# Nanobody design review: a bacterial PqqD family protein

The site on this bacterial PqqD family protein poses a mixed chemical problem. Its helices, short strand and loops present hydrophobic side chains among acidic and basic ones, so a binder has to cover nonpolar surface without leaving buried charges unpaired.

Target sequence: MMKQDKYNFVLYIPEITHKQYRLNDEGKVILDLGLNPMKKLMGKLVNRQPISDIELDELSSSAWLNINGERSILDLARIQSEKTGDDIDESVRRIVQFIRYISKRGWIKFKGYKKN

Starting nanobody: DVQLVESGGGLVNPGGSLRLSCAASGRISEYSFTGWFRQAPGKEREFVVAIDWDGFTDDAVSLEGRFTISRDNAKNTVYLQINSLRPEDTAVYYCASRNYRRIPLDFWTRPFDYWGQGTLVTVSS

Predicted complex (target, then binder):
């Protein structure tokens, strides 16, 4: 067997785990980061306000809202490609960067692997 | 506006370590995001490591974890610790900052708003 034990990451299916989000008036996603009183107090003591929410830009919001537990990363990239007019390879690169970031943040998990 | 000043560059032997500093002044947003980039002679600027507003860090996979970022919020200073230095690490190292109100789709490659002048790190051969 010549194949390595590797996976094709773009076939993975993400699912949102960070349910604390809303849309603003522009249709962009606002993630609620859930600050506790201790973080607020510590921020005040060092003269830096802790961030309680963060906005996703238009393209990141589209990607986030299209994560439905059924679409693969590749499916998300195709949607982005249609939205921006970029070729699929560029859209895959951008989506993979975003998915890796929000995965490391713990805001998504992977349900499975979409077969070819 | 935000002003970024790097320091701590210099000549170092292979296998050595170096700590760079990036002091920030001016209006710094609570959404501040700071990263380090480097540019070797004749090459394009490349991402090294970044730290988010809340201390979350991410680094370039190719650098094998030899580059560690940290932040001292009281001093508005970000540090880059470089360990096990190699001749190919010779470059001008730039600090960059983005006052995020938004997370972009591919923010490691999007332009940062503020850049320092750079500090030279030379690793002797």
């Amino acid at each position: 067997m010549m194949k390595q034990d590797k996976y094709n990451f773009v076939l993975y299916i993400p699912e949102i785990t960070h349910k604390q989000y809303r849309l603003n008036d522009e249709g962009k996603v606002i993630l609620d980061l859930g600050l506790n009183p201790m973080k607020k107090l510590m921020g005040k003591l060092v003269n830096r306000q802790p961030i309680s929410d963060i906005e996703l830009d238009e393209l990141s919001s589209s990607a986030w809202l299209n994560i439905n537990g059924e679409r693969s990363i590749l499916d998300l990239a195709r949607i982005q490609s249609e939205k921006t007019g970029d070729d699929i390879d560029e859209s895959v690169r951008r989506i993979v960067q975003f998915i890796r970031y929000i995965s490391k943040r713990g805001w998504i998990k992977f349900k499975g692997y979409k077969k070819n | 506006d935000v002003q970024l000043v790097e320091s701590g560059g210099g000549l170092v032997n292979p296998g050595g370590s170096l700590r760079l500093s990036c002091a920030a002044s001016g209006r710094i947003s609570e959404y501040s995001f700071t990263g380090w980039f480097r540019q070797a002679p004749g090459k394009e600027r490349e991402f090294v490591v970044a730290i988010d507003w809340d201390g979350f860090t991410d680094d370039a996979v190719s650098l094998e974890g030899r580059f560690t970022i940290s932040r001292d919020n009281a001093k508005n200073t970000v540090y880059l610790q470089i360990n096990s230095l190699r001749p190919e690490d010779t470059a001008v190292y730039y600090c960059a900052s983005r006052n995020y109100r938004r997370i972009p789709l591919d923010f490691w490659t999007r332009p940062f708003d503020y850049w320092g002048q750079g500090t030279l790190v030379t690793v002797s051969s």

All structures and effects on binding described here are computed predictions, not laboratory measurements. Numbering is sequential along each chain and follows no antibody scheme. Target residues are labelled as such, and all others belong to the binder. Each round mutates the reference, meaning the best design so far, which stays in place unless a mutant improves on it.

## CDR3 and CDR2 against the target helices

Round 1 introduces p.Asp106Glu in CDR3, and the result is no real shift in predicted binding. Either acid forms a salt bridge with target Arg94. Glutamate avoids the like charge of target Glu90, but packing is lost here and at Ile103 and Phe107, so the effects may cancel.

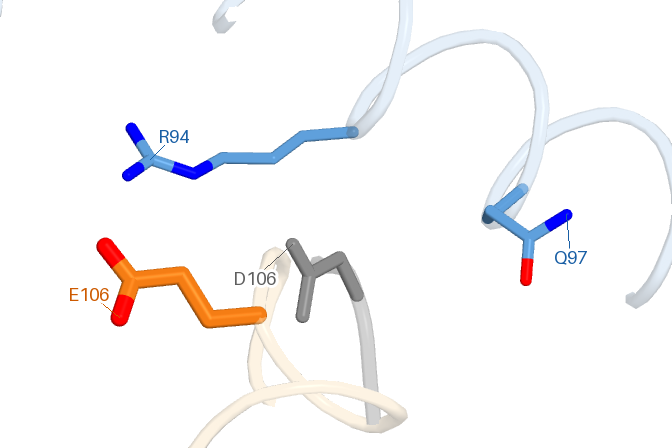
The p.Asp106Glu mutation, old side chain gray and new orange, with target Arg94 and Gln97 in blue. Throughout, dashed lines are the polar contacts of just the one model drawn; the text counts only contacts that most of the models share.

Round 2 tries p.Phe56Trp/p.Leu105Phe: probable impairment. In the reference, CDR2 Phe56 rests against target Tyr101, Lys104 and Arg105, while CDR3 Leu105 sits among target Leu59, Ser60, Arg94 and Phe98. The mutant cannot be placed reliably, so crowding by either larger ring is only a guess.

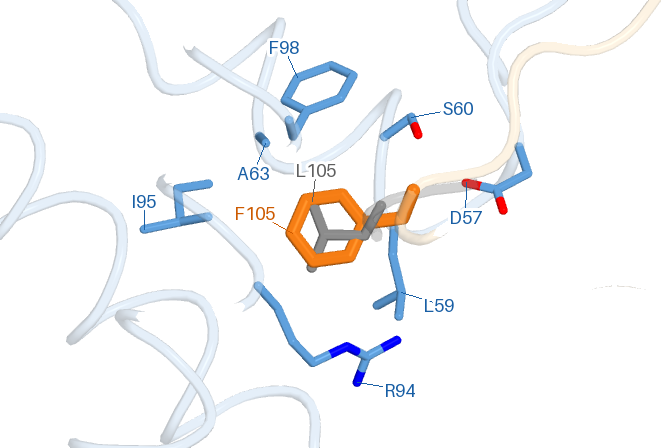
The p.Leu105Phe mutation with target Leu59, Ser60, Arg94 and Phe98.

In round 3, judged against the reference, p.Phe56Gln/p.Arg101Lys gives weaker predicted binding. Glutamine replaces the ring lying on the target helix, and lysine replaces a CDR3 arginine that only grazes target Ile54 and Glu55. The modelled complex is too uncertain to show which mutation matters.

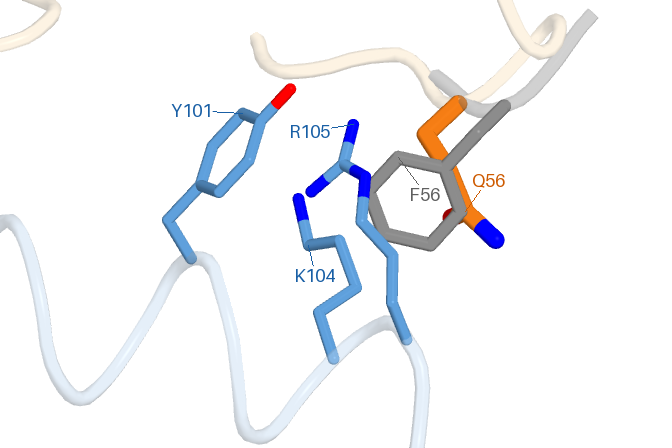
The p.Phe56Gln mutation with target Tyr101, Lys104 and Arg105.

Round 4 brings in p.Leu105Asp/p.Asp106Gln, and predicted binding declines. Asp105 hydrogen-bonds to target Ser60, but gives up leucine's packing against target Arg94 and Phe98 and puts a negative charge beside target Asp57. Gln106 still touches target Arg94, without the salt bridge. Either change could account for the decline.

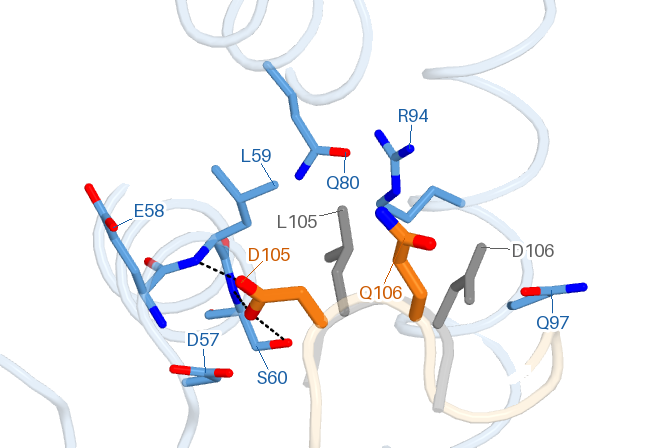
The p.Leu105Asp/p.Asp106Gln pair with target Asp57, Leu59, Ser60 and Arg94.

## CDR2 and CDR1 beside the target loops

Round 5 puts p.Asp54Trp in CDR2: probably a wash. A salt bridge to target Arg105 gives way to packing against target Leu33 and Lys39. Asp58 takes over the bridge, while Trp53 loses contact with target Ile51 and Ile54, which suggests an even trade.

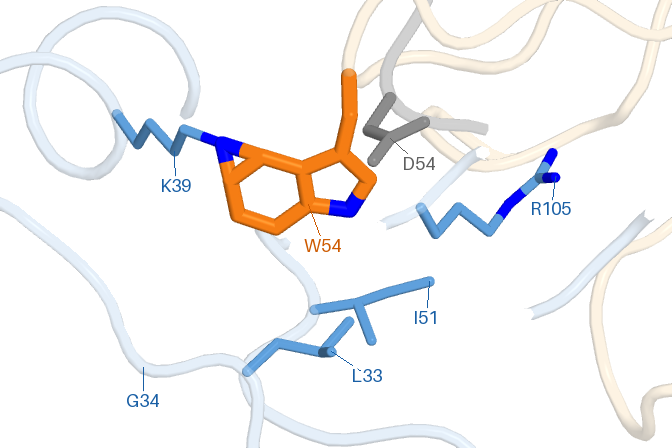
The p.Asp54Trp mutation with target Leu33, Lys39 and Arg105.

Compared with the reference, p.Glu30Ser in round 6 confers improved predicted binding. The CDR1 glutamate only brushes target Gln49 and Ile51. Serine lies against target Arg48, with a backbone hydrogen bond to it, and also bonds to the backbone of target Gln49. A small polar side chain plausibly lets the loops approach more closely. Ser30 is carried forward.

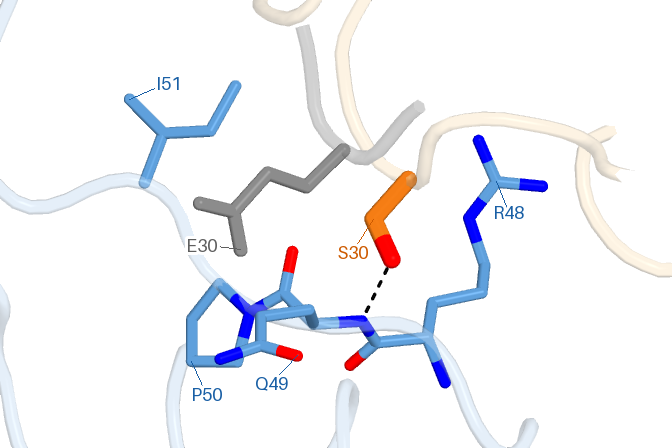
The p.Glu30Ser mutation with target Arg48, Gln49 and Ile51.

## The target strand and the helix bearing Tyr101

Introduce p.Asp58Val/p.Arg102Ile, as round 7 does, and modelled binding improves. In CDR2, Asp58, by now paired with target Arg100, becomes a valine lying against target Gln97 and Tyr101, and its neighbours Thr57 and Asp59 gain polar contacts with target Lys104. In CDR3, Ile102 keeps arginine's packing against target Glu55 and Asp57 without a positive charge near target Lys28. The two contributions cannot be separated, and both mutations enter the reference.

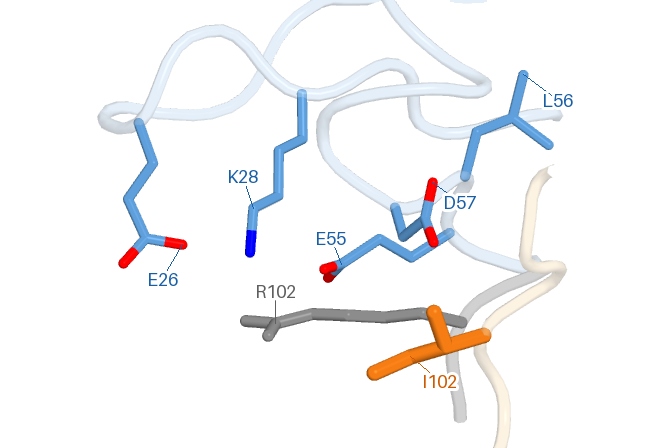
The p.Arg102Ile mutation with target Lys28, Glu55 and Asp57.

Round 8 tests p.Ser32Phe in CDR1: probable improvement. Serine has no lasting contact, whereas phenylalanine reaches target Ile51 and Ile54. Tyr31 lets go of target Ile51, and Trp53 gains contact with target Leu33 and Arg105. Covering the hydrophobic isoleucines is the likely benefit, and Phe32 is kept.

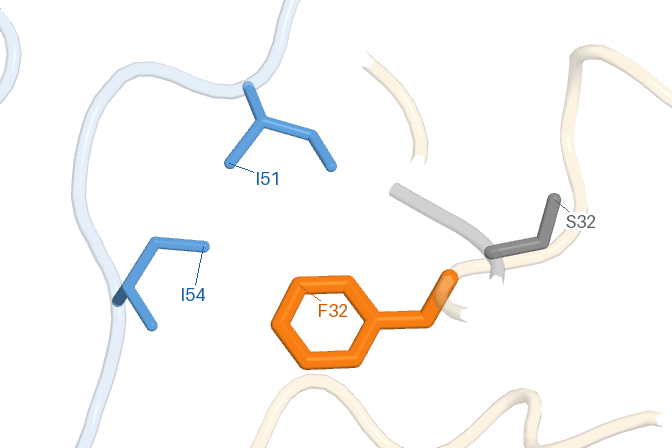
The p.Ser32Phe mutation with target Ile51 and Ile54.

Set against the reference, p.Phe56Asp in round 9 greatly diminishes predicted binding. The ring's packing against target Lys104 and Arg105 disappears, and aspartate pairs with neither despite its opposite charge. Trp108 also loses contact with target Arg94. An unpaired acid in an already acidic CDR2 may be costly.

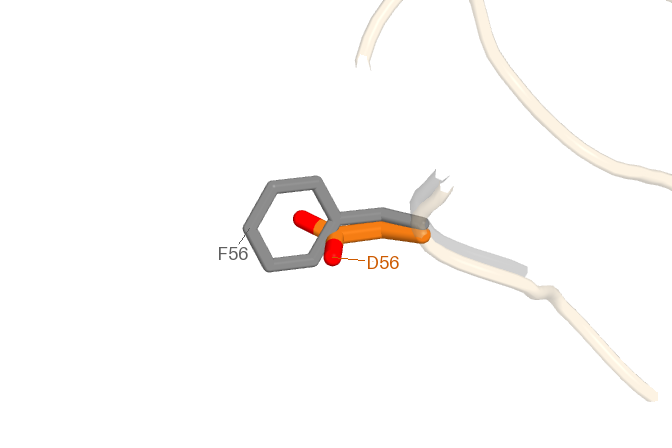
The p.Phe56Asp mutation, with the old binder laid onto the new pose and no target residue close enough to draw.

Round 10 introduces p.Tyr100Arg/p.Trp108Gly in CDR3, and what follows is better predicted binding. Position 100 makes no stable contact before or after, and glycine gives up tryptophan's packing against target Arg93, Arg94 and Gln97. Elsewhere, Val61 meets target Gln97, Ile103 reaches target Phe98, and Asp106 bridges to target Arg93. Removing bulk may let the binder settle, although neither mutation is tested alone. Both are carried forward.

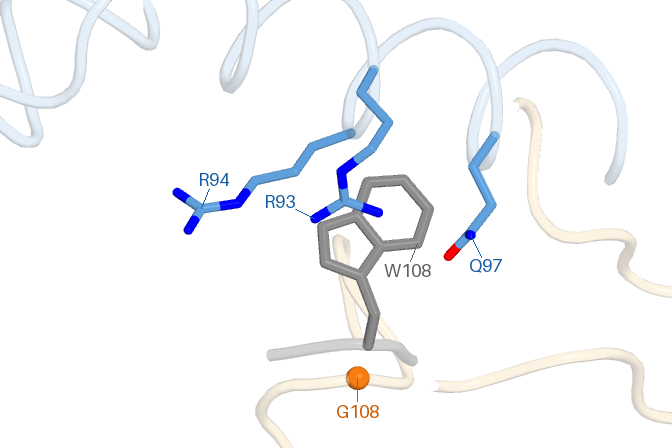
The p.Trp108Gly mutation with target Arg93, Arg94 and Gln97.

Round 11 tries p.Asn99Ser/p.Ile102Lys: probably no difference. Neither residue at CDR3 position 99 engages the target. Lys102 retains the packing and adds a salt bridge to target Glu55, perhaps offset by its closeness to target Lys28 and the loss of Arg110's bridge to target Asp57.

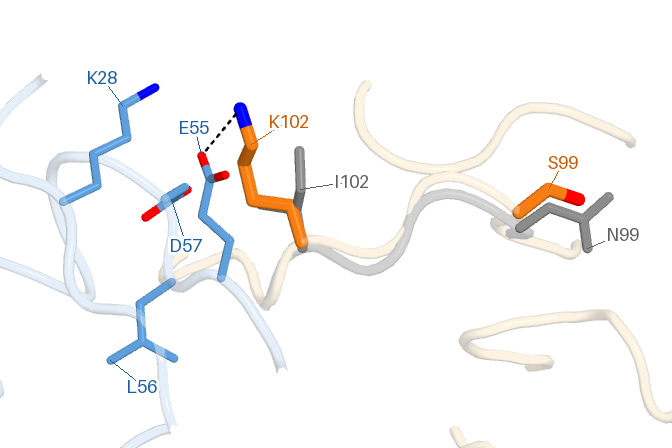
The p.Asn99Ser/p.Ile102Lys pair with target Lys28, Glu55 and Asp57.

Relative to the reference, p.Phe33Ala in round 12 gives far weaker predicted binding. The CDR1 phenylalanine lies against target Tyr101, which alanine does not reach. Some contacts form elsewhere, but Asp52, Asp54 and Thr57 each lose an interaction with the same helix. The ring may therefore support CDR2 as well as covering the tyrosine.

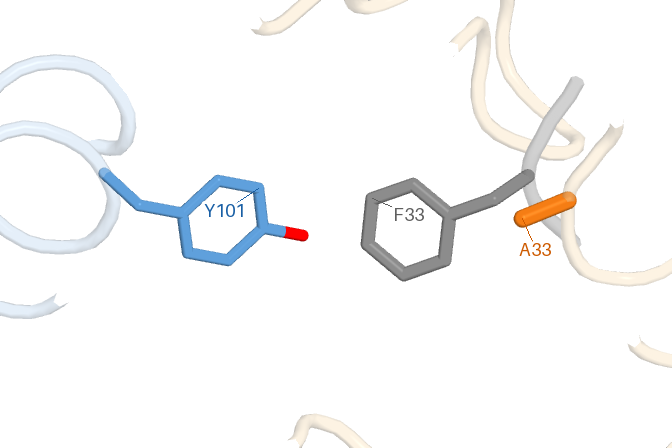
The p.Phe33Ala mutation with target Tyr101.

## Around target Lys104, Arg105 and the isoleucine patch

Round 13 brings in p.Thr57Val/p.Thr109Ser, with no appreciable shift in computed binding. Valine loses threonine's side-chain hydrogen bond to target Lys104 but preserves the backbone one. In CDR3, Ser109 gives up only a glancing contact with target Arg94.

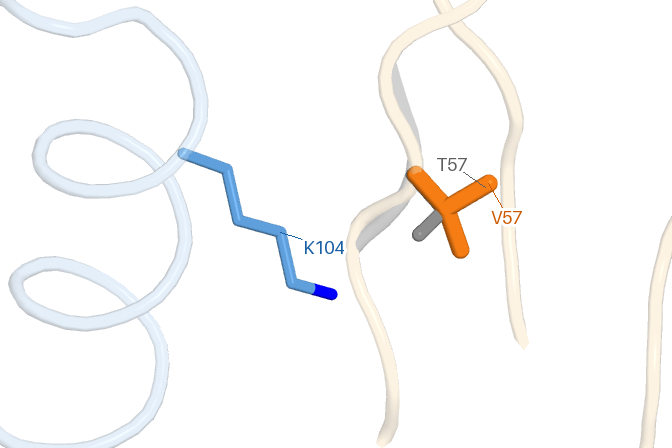
The p.Thr57Val mutation with target Lys104.

Round 14 tests p.Thr57Arg: a probable wash. Again only the backbone hydrogen bond to target Lys104 survives. With both valine and arginine tolerated, the threonine hydroxyl appears dispensable.

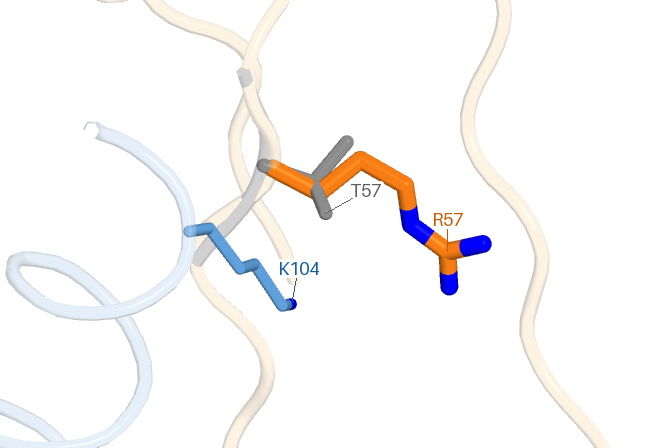
The p.Thr57Arg mutation with target Lys104.

Judged against the reference, p.Trp53Tyr in round 15 leaves predicted binding about the same. The smaller CDR2 ring still covers target Ile51 and Ile54. Packing against target Leu33 and Arg105 is lost, and a new hydrogen bond to that arginine may compensate.

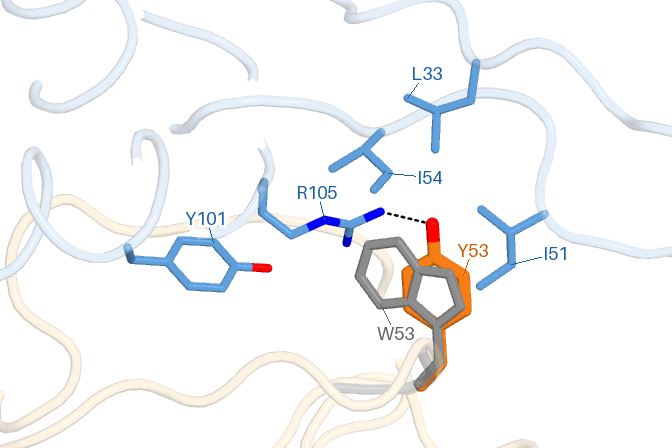
The p.Trp53Tyr mutation with target Leu33, Ile51, Ile54 and Arg105.

Introduce p.Phe56Gly/p.Asp59Glu in round 16, and modelled binding hardly moves. Glycine loses the ring's packing and merely skims target Tyr101 and Arg105, while Glu59 maintains the salt bridge to target Lys104. The contacts do not explain this tolerance. Unless Glu59 compensates, the drop in round 9 probably owes more to adding aspartate than to removing the ring.

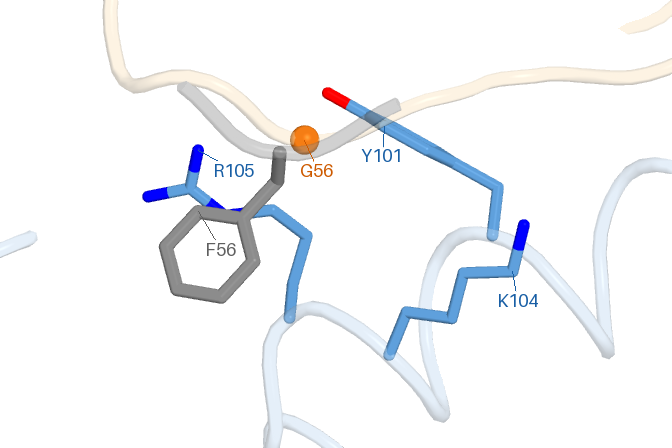
The p.Phe56Gly mutation with target Tyr101, Lys104 and Arg105.

Round 17 tries p.Phe32Leu: probably neutral. Leucine keeps contact with target Ile54 but not target Ile51, and Arg101 replaces Trp53 against target Ile54. A smaller hydrophobic side chain seems sufficient here.

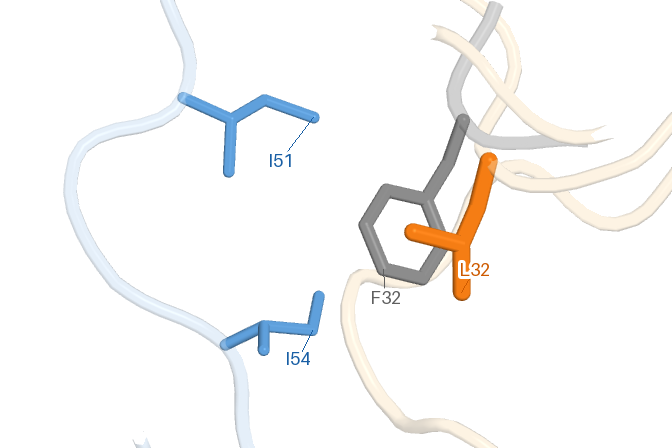
The p.Phe32Leu mutation with target Ile51 and Ile54.

## The interface as a whole

The best design overall is the reference from round 10, carrying p.Glu30Ser/p.Ser32Phe/p.Asp58Val/p.Tyr100Arg/p.Arg102Ile/p.Trp108Gly. It is predicted to bind far better than the starting nanobody, and its interface is modelled with confidence.

Final sequence: DVQLVESGGGLVNPGGSLRLSCAASGRISSYFFTGWFRQAPGKEREFVVAIDWDGFTVDAVSLEGRFTISRDNAKNTVYLQINSLRPEDTAVYYCASRNRRIIPLDFGTRPFDYWGQGTLVTVSS

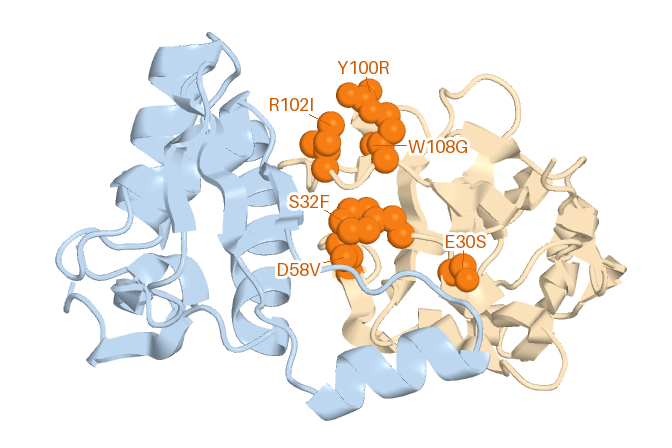
The whole final complex, target pale blue and binder pale orange, with side chains that differ from the start as orange spheres.

The predictions favor hydrophobic cover for target Tyr101, Ile51 and Ile54. The clearest evidence supports Phe33 against the tyrosine and phenylalanine or leucine at position 32 on the isoleucine patch, alongside tryptophan or tyrosine at 53. A small polar residue at 30 suits the loop around target Arg48. Val58 and Gly108 are favored too, though only as members of paired mutations.

In the modelled CDR3, Arg101 and Ile103 pair backbone to backbone with the region of the target strand, while the aliphatic side chains of Ile103 and Leu105 reach target Phe98. Acids meet the basic helices: Asp52 and Asp54 at target Arg105, Asp59 at target Lys104, and either acid at 106 at target Arg94. Asp52 and Ile103 are never mutated, so their importance rests on contacts alone, whereas positions 54, 57 and 102 tolerate quite different side chains.

The predictions argue most strongly against alanine at 33 and aspartate at 56. They also disfavor the paired mutations that put tryptophan or glutamine at 56, or an aromatic or acidic residue at 105, although the responsible member of each pair remains unknown.